# A helical minibinder against a DUF1285 protein

The target is a DUF1285 domain-containing protein from a Rhodobiaceae bacterium. The site takes in its N-terminal helix, a second helical stretch, and neighbouring strands and loops.

Target sequence: MKIERLFKEIGLGEVNTESINEKFLIDRNGKWFFEGSEIKRQPMINLFSRFLKLEADQKYYIITPYEKVLVKVIDVPFVIKSIKAVGAGKNQLLTVITNVDHEIIVGKKYPIRFAINPTNNGVTPYVKVKDNLEAVFSRMQTLEIIDLCINFKKSSENTMGLWSDNFFVALEADNF

Starting binder, 68 residues: DRLFAIALKLLEKYASENGHDKEALEIIIEMLEIIEKNMGKNSPIRKPLKKLKNEVKKEVKKKPKSKQ

The two are predicted to dock like this:
């Protein structure tokens, strides 16, 4: 394809098949940094996020045709910027949007998990948004999520939890 | 700078995987314009970047809207 040849002709000059240099950082608020400077251009963040992967070594990389670029991720790479709930009870449908515009229907394919902070016993929800990548809810959004939970009989037990897309997630620490 | 070099490598992969899709080509144009606006005034890649952008624009015009 002529376009592919033109990309090669720009001749990025350097071919580095593996890069272990931590040039990227994603902080707890989903902000991106490159060599210590914040990347503020949202379309650029969205592009990098498309190629972000969590590999078997439990490290995050941006994968290019020529190299893997290590990304230091303080917690998880994405944050939730909006929550929309429609319906009630078992008929509830929860839709979330990440800071990089993933639009996710919470459910079996994209479940929420609840993590307990051992220091203060605080509950933090996380949602799967892409393969094995996750987004985190803010404290205010956590309160909103808890308000959407109801009691439900699950296998003869009453359990507080969250319905979405015909899928129930108990409000309890993620099983490890 | 190095950030733009990484971005261009990612766009190359994206074009290779999605370059038959009109919407993907439009995303590539948007990103090339952002890089063009933000790169150094004397960058050696200005001319080849503009050539690439123009070629991607030609390919968008060839794609029917009904393609995904």

Nothing here is measured: structures and outcomes alike are computed. Each step alters the reference, meaning the best design so far, and is compared with it.

## Around the target's Phe48 and Pro43

Step 1 makes Leu3→Gln and Lys51→Arg, and with both in place the binder is predicted to bind worse. Binder Leu3 sits among target Phe24, Phe34, Ile39, Met44 and Phe48, while Lys51 lies against target Leu6. The variant cannot be placed reliably. I suspect the amide in that greasy pocket, though the two changes are not separated.

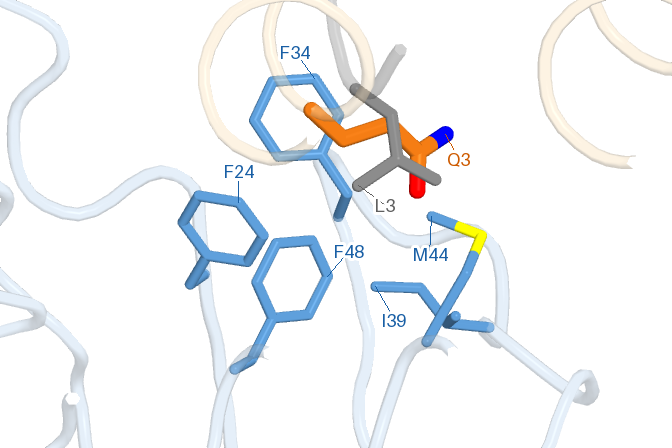
Leu3→Gln among target Phe24, Phe34 and Phe48, with the old side chain gray, the new one orange and target residues blue. In every panel, a dashed line is a polar contact in that particular model; a bond that most other predictions lack is treated as absent in the text.

Step 2 combines Arg2→Tyr, Leu10→Lys and Ile34→Leu, and the computed result is much weaker binding. Binder Arg2 and Ile34 rest on target Phe34 and Pro43 respectively, while Leu10 is enclosed by target Leu47, Phe48, Phe51, Ile62 and Thr64. No dependable complex emerges, and burying a charge at position 10 is the likeliest cause.

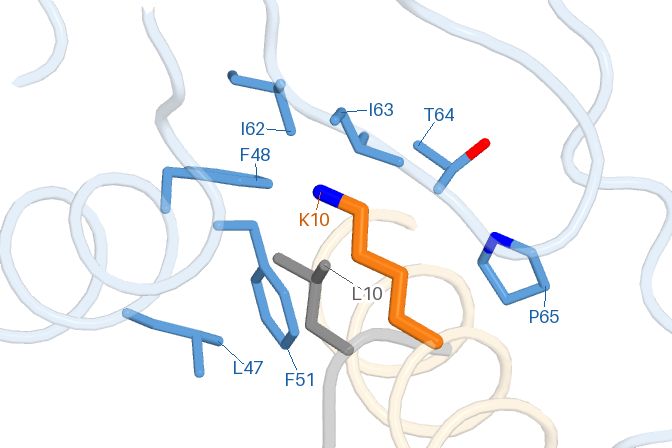
Leu10→Lys with target Leu47, Phe48, Phe51 and Ile62.

In step 3, the Ile34→Pro variant is expected to bind about as strongly as the reference. The proline gives up target Pro43 and only grazes Arg41, suggesting that this helix 2 contact contributes little. The reference stays.

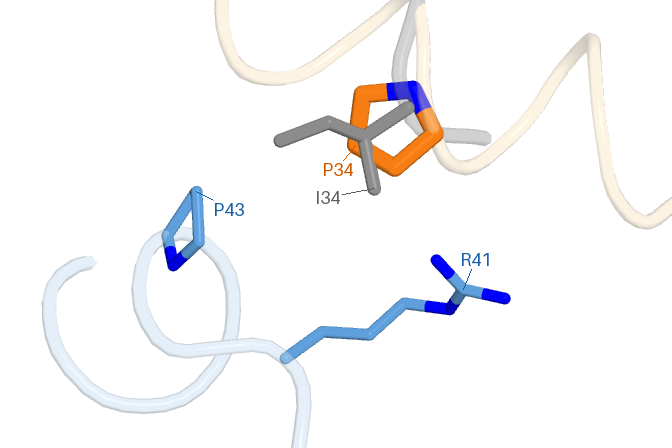
Ile34→Pro beside target Arg41 and Pro43.

## The target's N-terminal helix and Phe51

Step 4 brings Glu12→Ser, Ala15→Ser and Val56→Ala, and honestly the prediction looks like a wash. Binder position 12 loses its hydrogen bond to target Tyr66, Ser15 gains one to target Glu4, and both still touch target Phe7. Ala56 hardly reaches target Ile3. Small losses and gains may cancel, and nothing is kept.

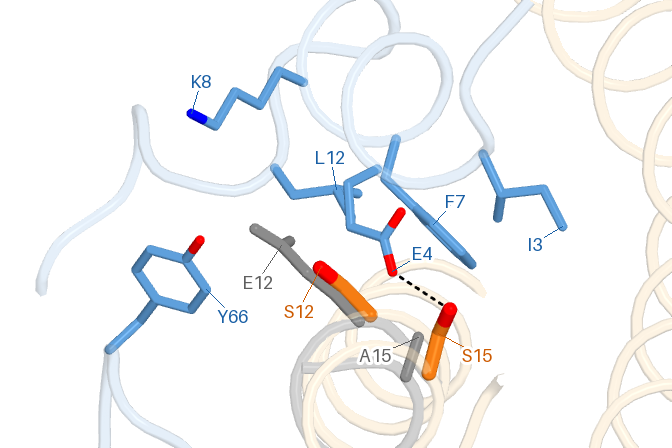
Glu12→Ser and Ala15→Ser near target Glu4, Phe7 and Tyr66.

Step 5 tries Lys13→Leu, Ser16→Asp and Leu52→Tyr, which the model says weaken the interface. In the reference, binder Lys13 lies on target Phe51 and Pro65, Ser16 hydrogen-bonds to target Glu4, and Leu52 fits against target Ile3, Leu6, Phe7 and Ile10. The variant's placement is uncertain. Aspartate could repel Glu4, or tyrosine could crowd the helix.

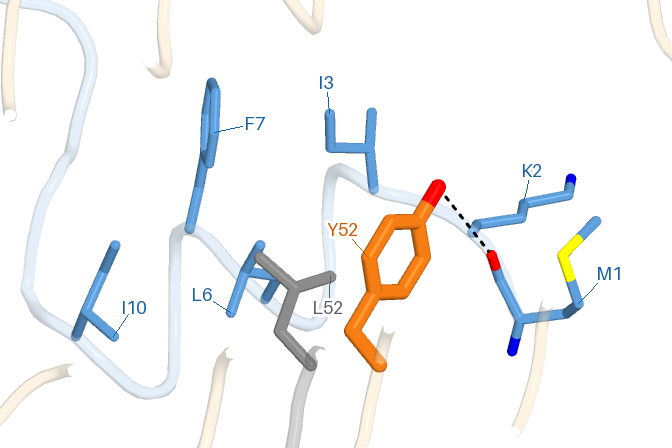
Leu52→Tyr against target Ile3, Leu6, Phe7 and Ile10.

For step 6, Ala7→Arg with Tyr14→Glu, the short version is a prediction of far worse binding. Binder Ala7 and Tyr14 cover target Phe48 and Phe51 respectively, and the variant finds no convincing fit. Both changes put charge against aromatic rings, so either could be responsible.

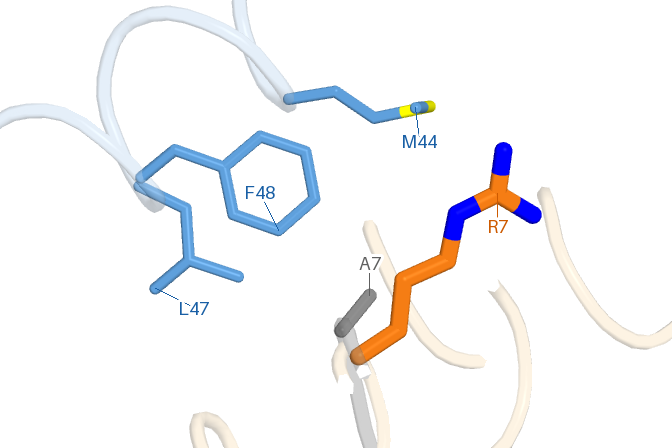
Ala7→Arg facing target Met44, Leu47 and Phe48.

Step 7 is Ala15→Tyr alone, and with it the binder is predicted to bind better. Alanine touches only target Phe7, whereas tyrosine spans Ile3, Glu4 and Phe7, and binder Glu55 now reaches target Ile3 too. The ring probably covers surface that a methyl leaves exposed. This becomes the reference.

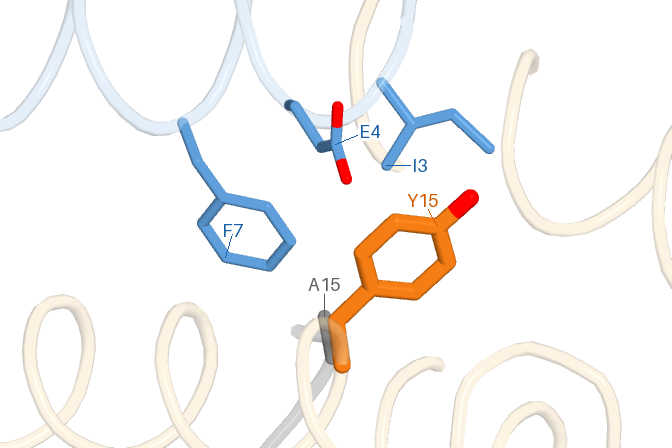
Ala15→Tyr beside target Ile3, Glu4 and Phe7.

## The target helix from Pro43 to Phe51

Step 8 pairs Ala7→Thr with Met31→Asn, and the computed binding is much tighter. Binder Thr7 keeps target Phe48 and adds Met44, while Asn31 lets go of Met44 but keeps Pro43 and Leu47. Binder Tyr14 also gains target Leu47. Threonine may fill a small gap while the shorter asparagine lets the helices settle, but neither is tested alone. Both carry forward.

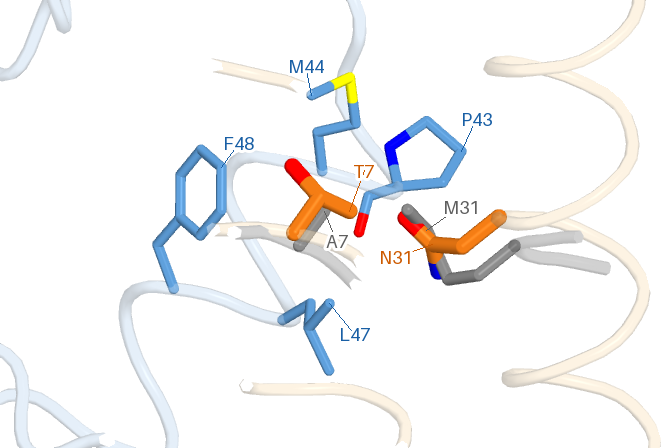
Met31→Asn and Ala7→Thr with target Pro43, Met44, Leu47 and Phe48.

In step 9, the variant with Lys13→Val and Ile45→Leu is expected to match the reference. Binder Val13 keeps target Phe51 and trades Pro65 and a hydrogen bond to the Ile63 backbone for Thr64. Leu45 only brushes target Ile10, where isoleucine sat against it. Neither lost interaction seems essential, and the reference stands.

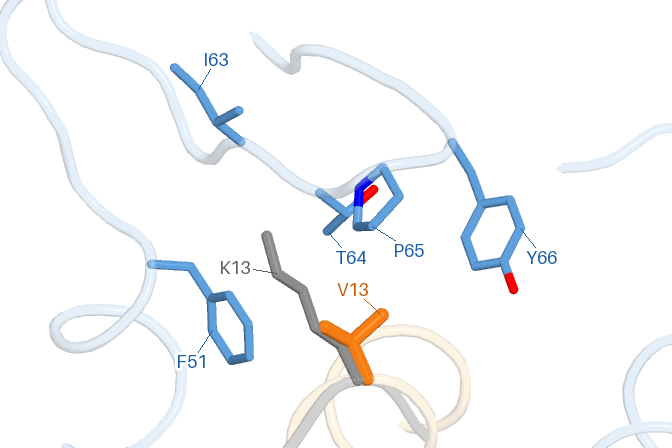
Lys13→Val near target Phe51, Ile63, Thr64 and Pro65.

Step 10 makes Leu3→Tyr, Leu10→Phe and Leu11→Ile, and frankly the prediction is a long way backward. Binder Tyr3 hydrogen-bonds to target Arg41 but loses Phe24 and Phe48. Binder positions 10 and 11 both lose target Leu47. All three replacements are largely hydrophobic, so I read this as a problem of shape.

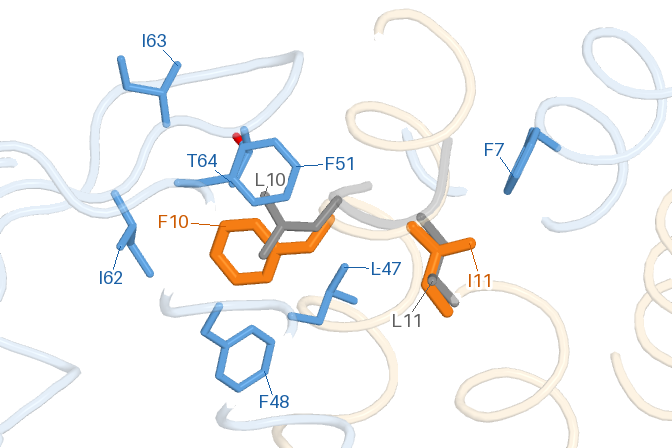
Leu10→Phe and Leu11→Ile with target Phe7, Leu47, Phe48 and Phe51.

Step 11 introduces Leu11→Phe and Asn38→Phe, and the model has them weakening the interface severely. Binder Leu11 bridges target Phe7 and Leu47, and Asn38 hydrogen-bonds to target Arg41. No trustworthy arrangement is found. A ring may not fit at 11, and one at 38 cannot supply that hydrogen bond.

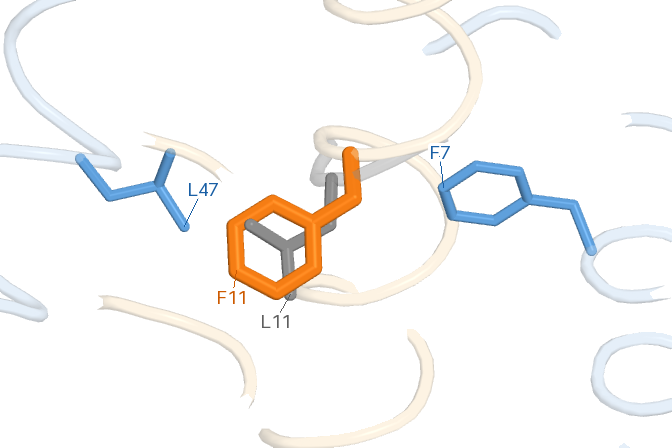
Leu11→Phe with target Phe7 and Leu47.

## The pockets facing binder helix 1

For step 12, Leu3→Val with Leu52→Ile, the prediction in short is little change. Binder Val3 loses target Ile39 and Met44 but holds Phe24, Phe34 and Phe48, and Ile52 retains target Leu6, Phe7 and Ile10. Since Tyr3 kept the opposite end of this pocket, Phe24 and Phe48 may be the part that counts. Neither change is adopted.

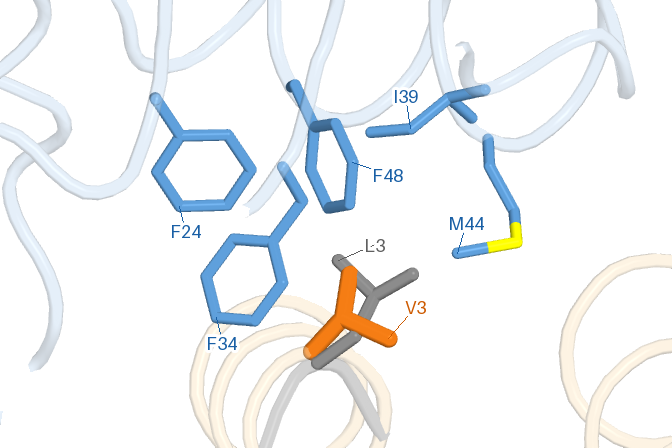
Leu3→Val among target Phe24, Phe34, Ile39, Met44 and Phe48.

Step 13 combines Leu10→Phe, Ile28→Ala and Val56→Lys, and with these the binder is predicted to bind far worse. Binder Phe10 again loses target Leu47, and the whole binder shifts. Position 28 gives up a faint touch on target Phe7, and 56 loses target Ile3. Phe10 is shared with step 10, which implicates it without isolating it.

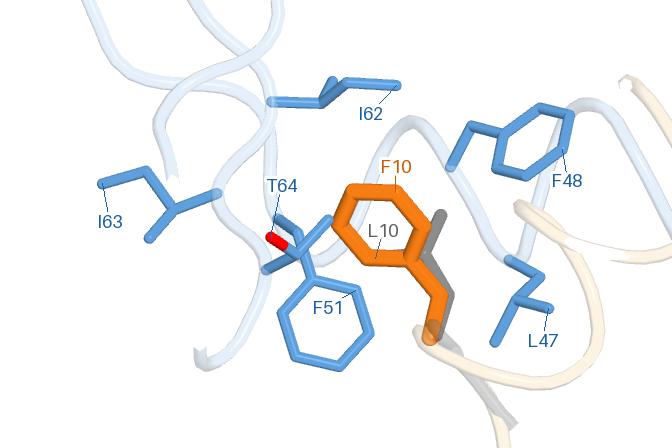
Leu10→Phe with target Leu47, Phe48, Phe51 and Ile62.

Step 14 pairs Glu12→Val with Asn31→Gln, and binding is computed to be much weaker. Binder Val12 keeps target Phe7 but forfeits the salt bridge to Lys8 and the hydrogen bond to Tyr66. Gln31 hydrogen-bonds to the target's Pro43 backbone, while binder Leu10 slips off target Leu47. Ser12 was tolerated in an earlier background, so losing glutamate may not be the whole explanation. The longer glutamine could be disturbing the fit.

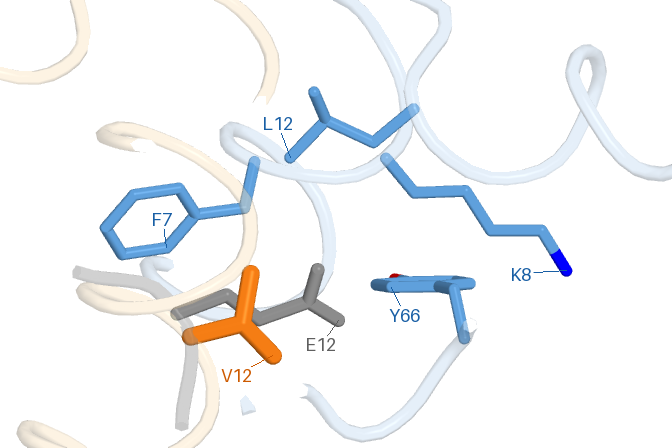
Glu12→Val near target Phe7, Lys8 and Tyr66.

In step 15, the Tyr14→Phe variant is expected to hold the target about as well as the reference. Either ring lies on target Leu47, Arg50 and Phe51, so the hydroxyl appears dispensable. So does binder Arg2's salt bridge to target Glu22, which disappears here. Tyrosine stays.

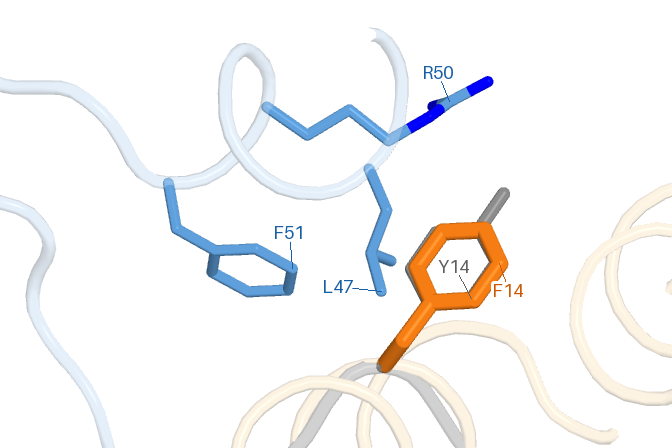
Tyr14→Phe against target Leu47, Arg50 and Phe51.

Step 16 makes Ile6→Phe, Lys9→Arg and Lys13→Val, and the prediction looks like an improvement. Binder Ile6 touches target Glu22, Phe24 and Phe34, whereas Phe6 keeps Phe24 and reaches Val15, Ile20, Ile62, Glu67 and Val69. Arg9 preserves the salt bridge to target Glu67, and Val13 meets target Phe51, Thr64 and Tyr66. Step 9 showed no gain with Val13, so Phe6 filling a hydrophobic recess is my preferred, unproven explanation. All three are kept.

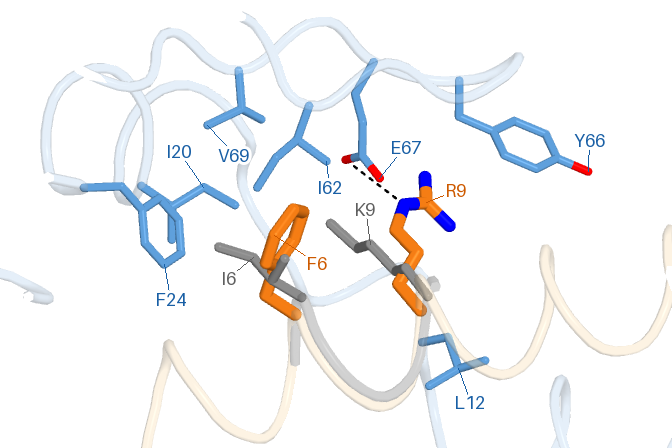
Ile6→Phe and Lys9→Arg with target Ile20, Phe24, Ile62, Tyr66, Glu67 and Val69.

## The whole interface

The best design is that of step 16, carrying Ile6→Phe, Ala7→Thr, Lys9→Arg, Lys13→Val, Ala15→Tyr and Met31→Asn. Its complex is modelled with confidence, and it is predicted to bind far better than the starting design.

Final sequence: DRLFAFTLRLLEVYYSENGHDKEALEIIIENLEIIEKNMGKNSPIRKPLKKLKNEVKKEVKKKPKSKQ

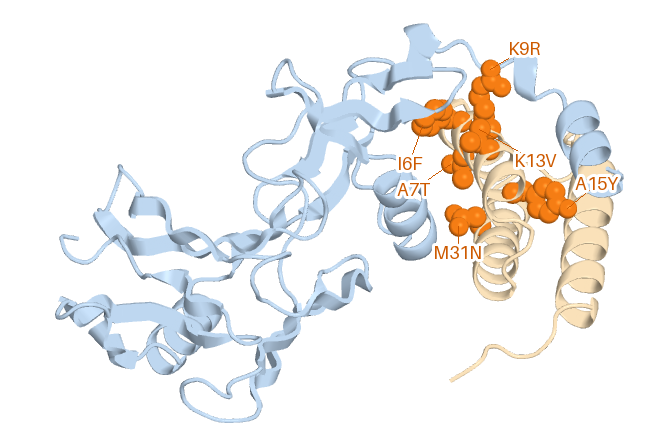
The final complex, with the target pale blue, the binder pale orange and side chains that differ from the start as orange spheres.

## What the target wants

The predictions favor an interface carried by the hydrophobic face of binder helix 1. That means leucine or valine at 3, a small uncharged residue such as threonine at 7, and leucines at 10 and 11 against target Leu47. Aromatic rings suit position 6 in the recess by target Ile20, position 14 over target Phe51, and position 15 on the target's N-terminal helix. Tyr15 is the only gain traced to a single change.

Around that core, the favored design has a positive residue at binder position 9 for target Glu67 and glutamate at 12 for target Lys8. Asn31 hydrogen-bonds to the target backbone at Pro43 and Met44, Asn38 meets target Arg41, and an aliphatic residue at 52 lies against the target's N-terminal helix.

The changes to avoid, all inferred from combined variants, are charge at binder positions 7, 10 or 14, glutamine at 3, and rings at 3, 10, 11 or 52. The pairing of Val12 with Gln31 is also disfavored, and every variant seen to separate binder position 10 from target Leu47 is predicted to bind far worse.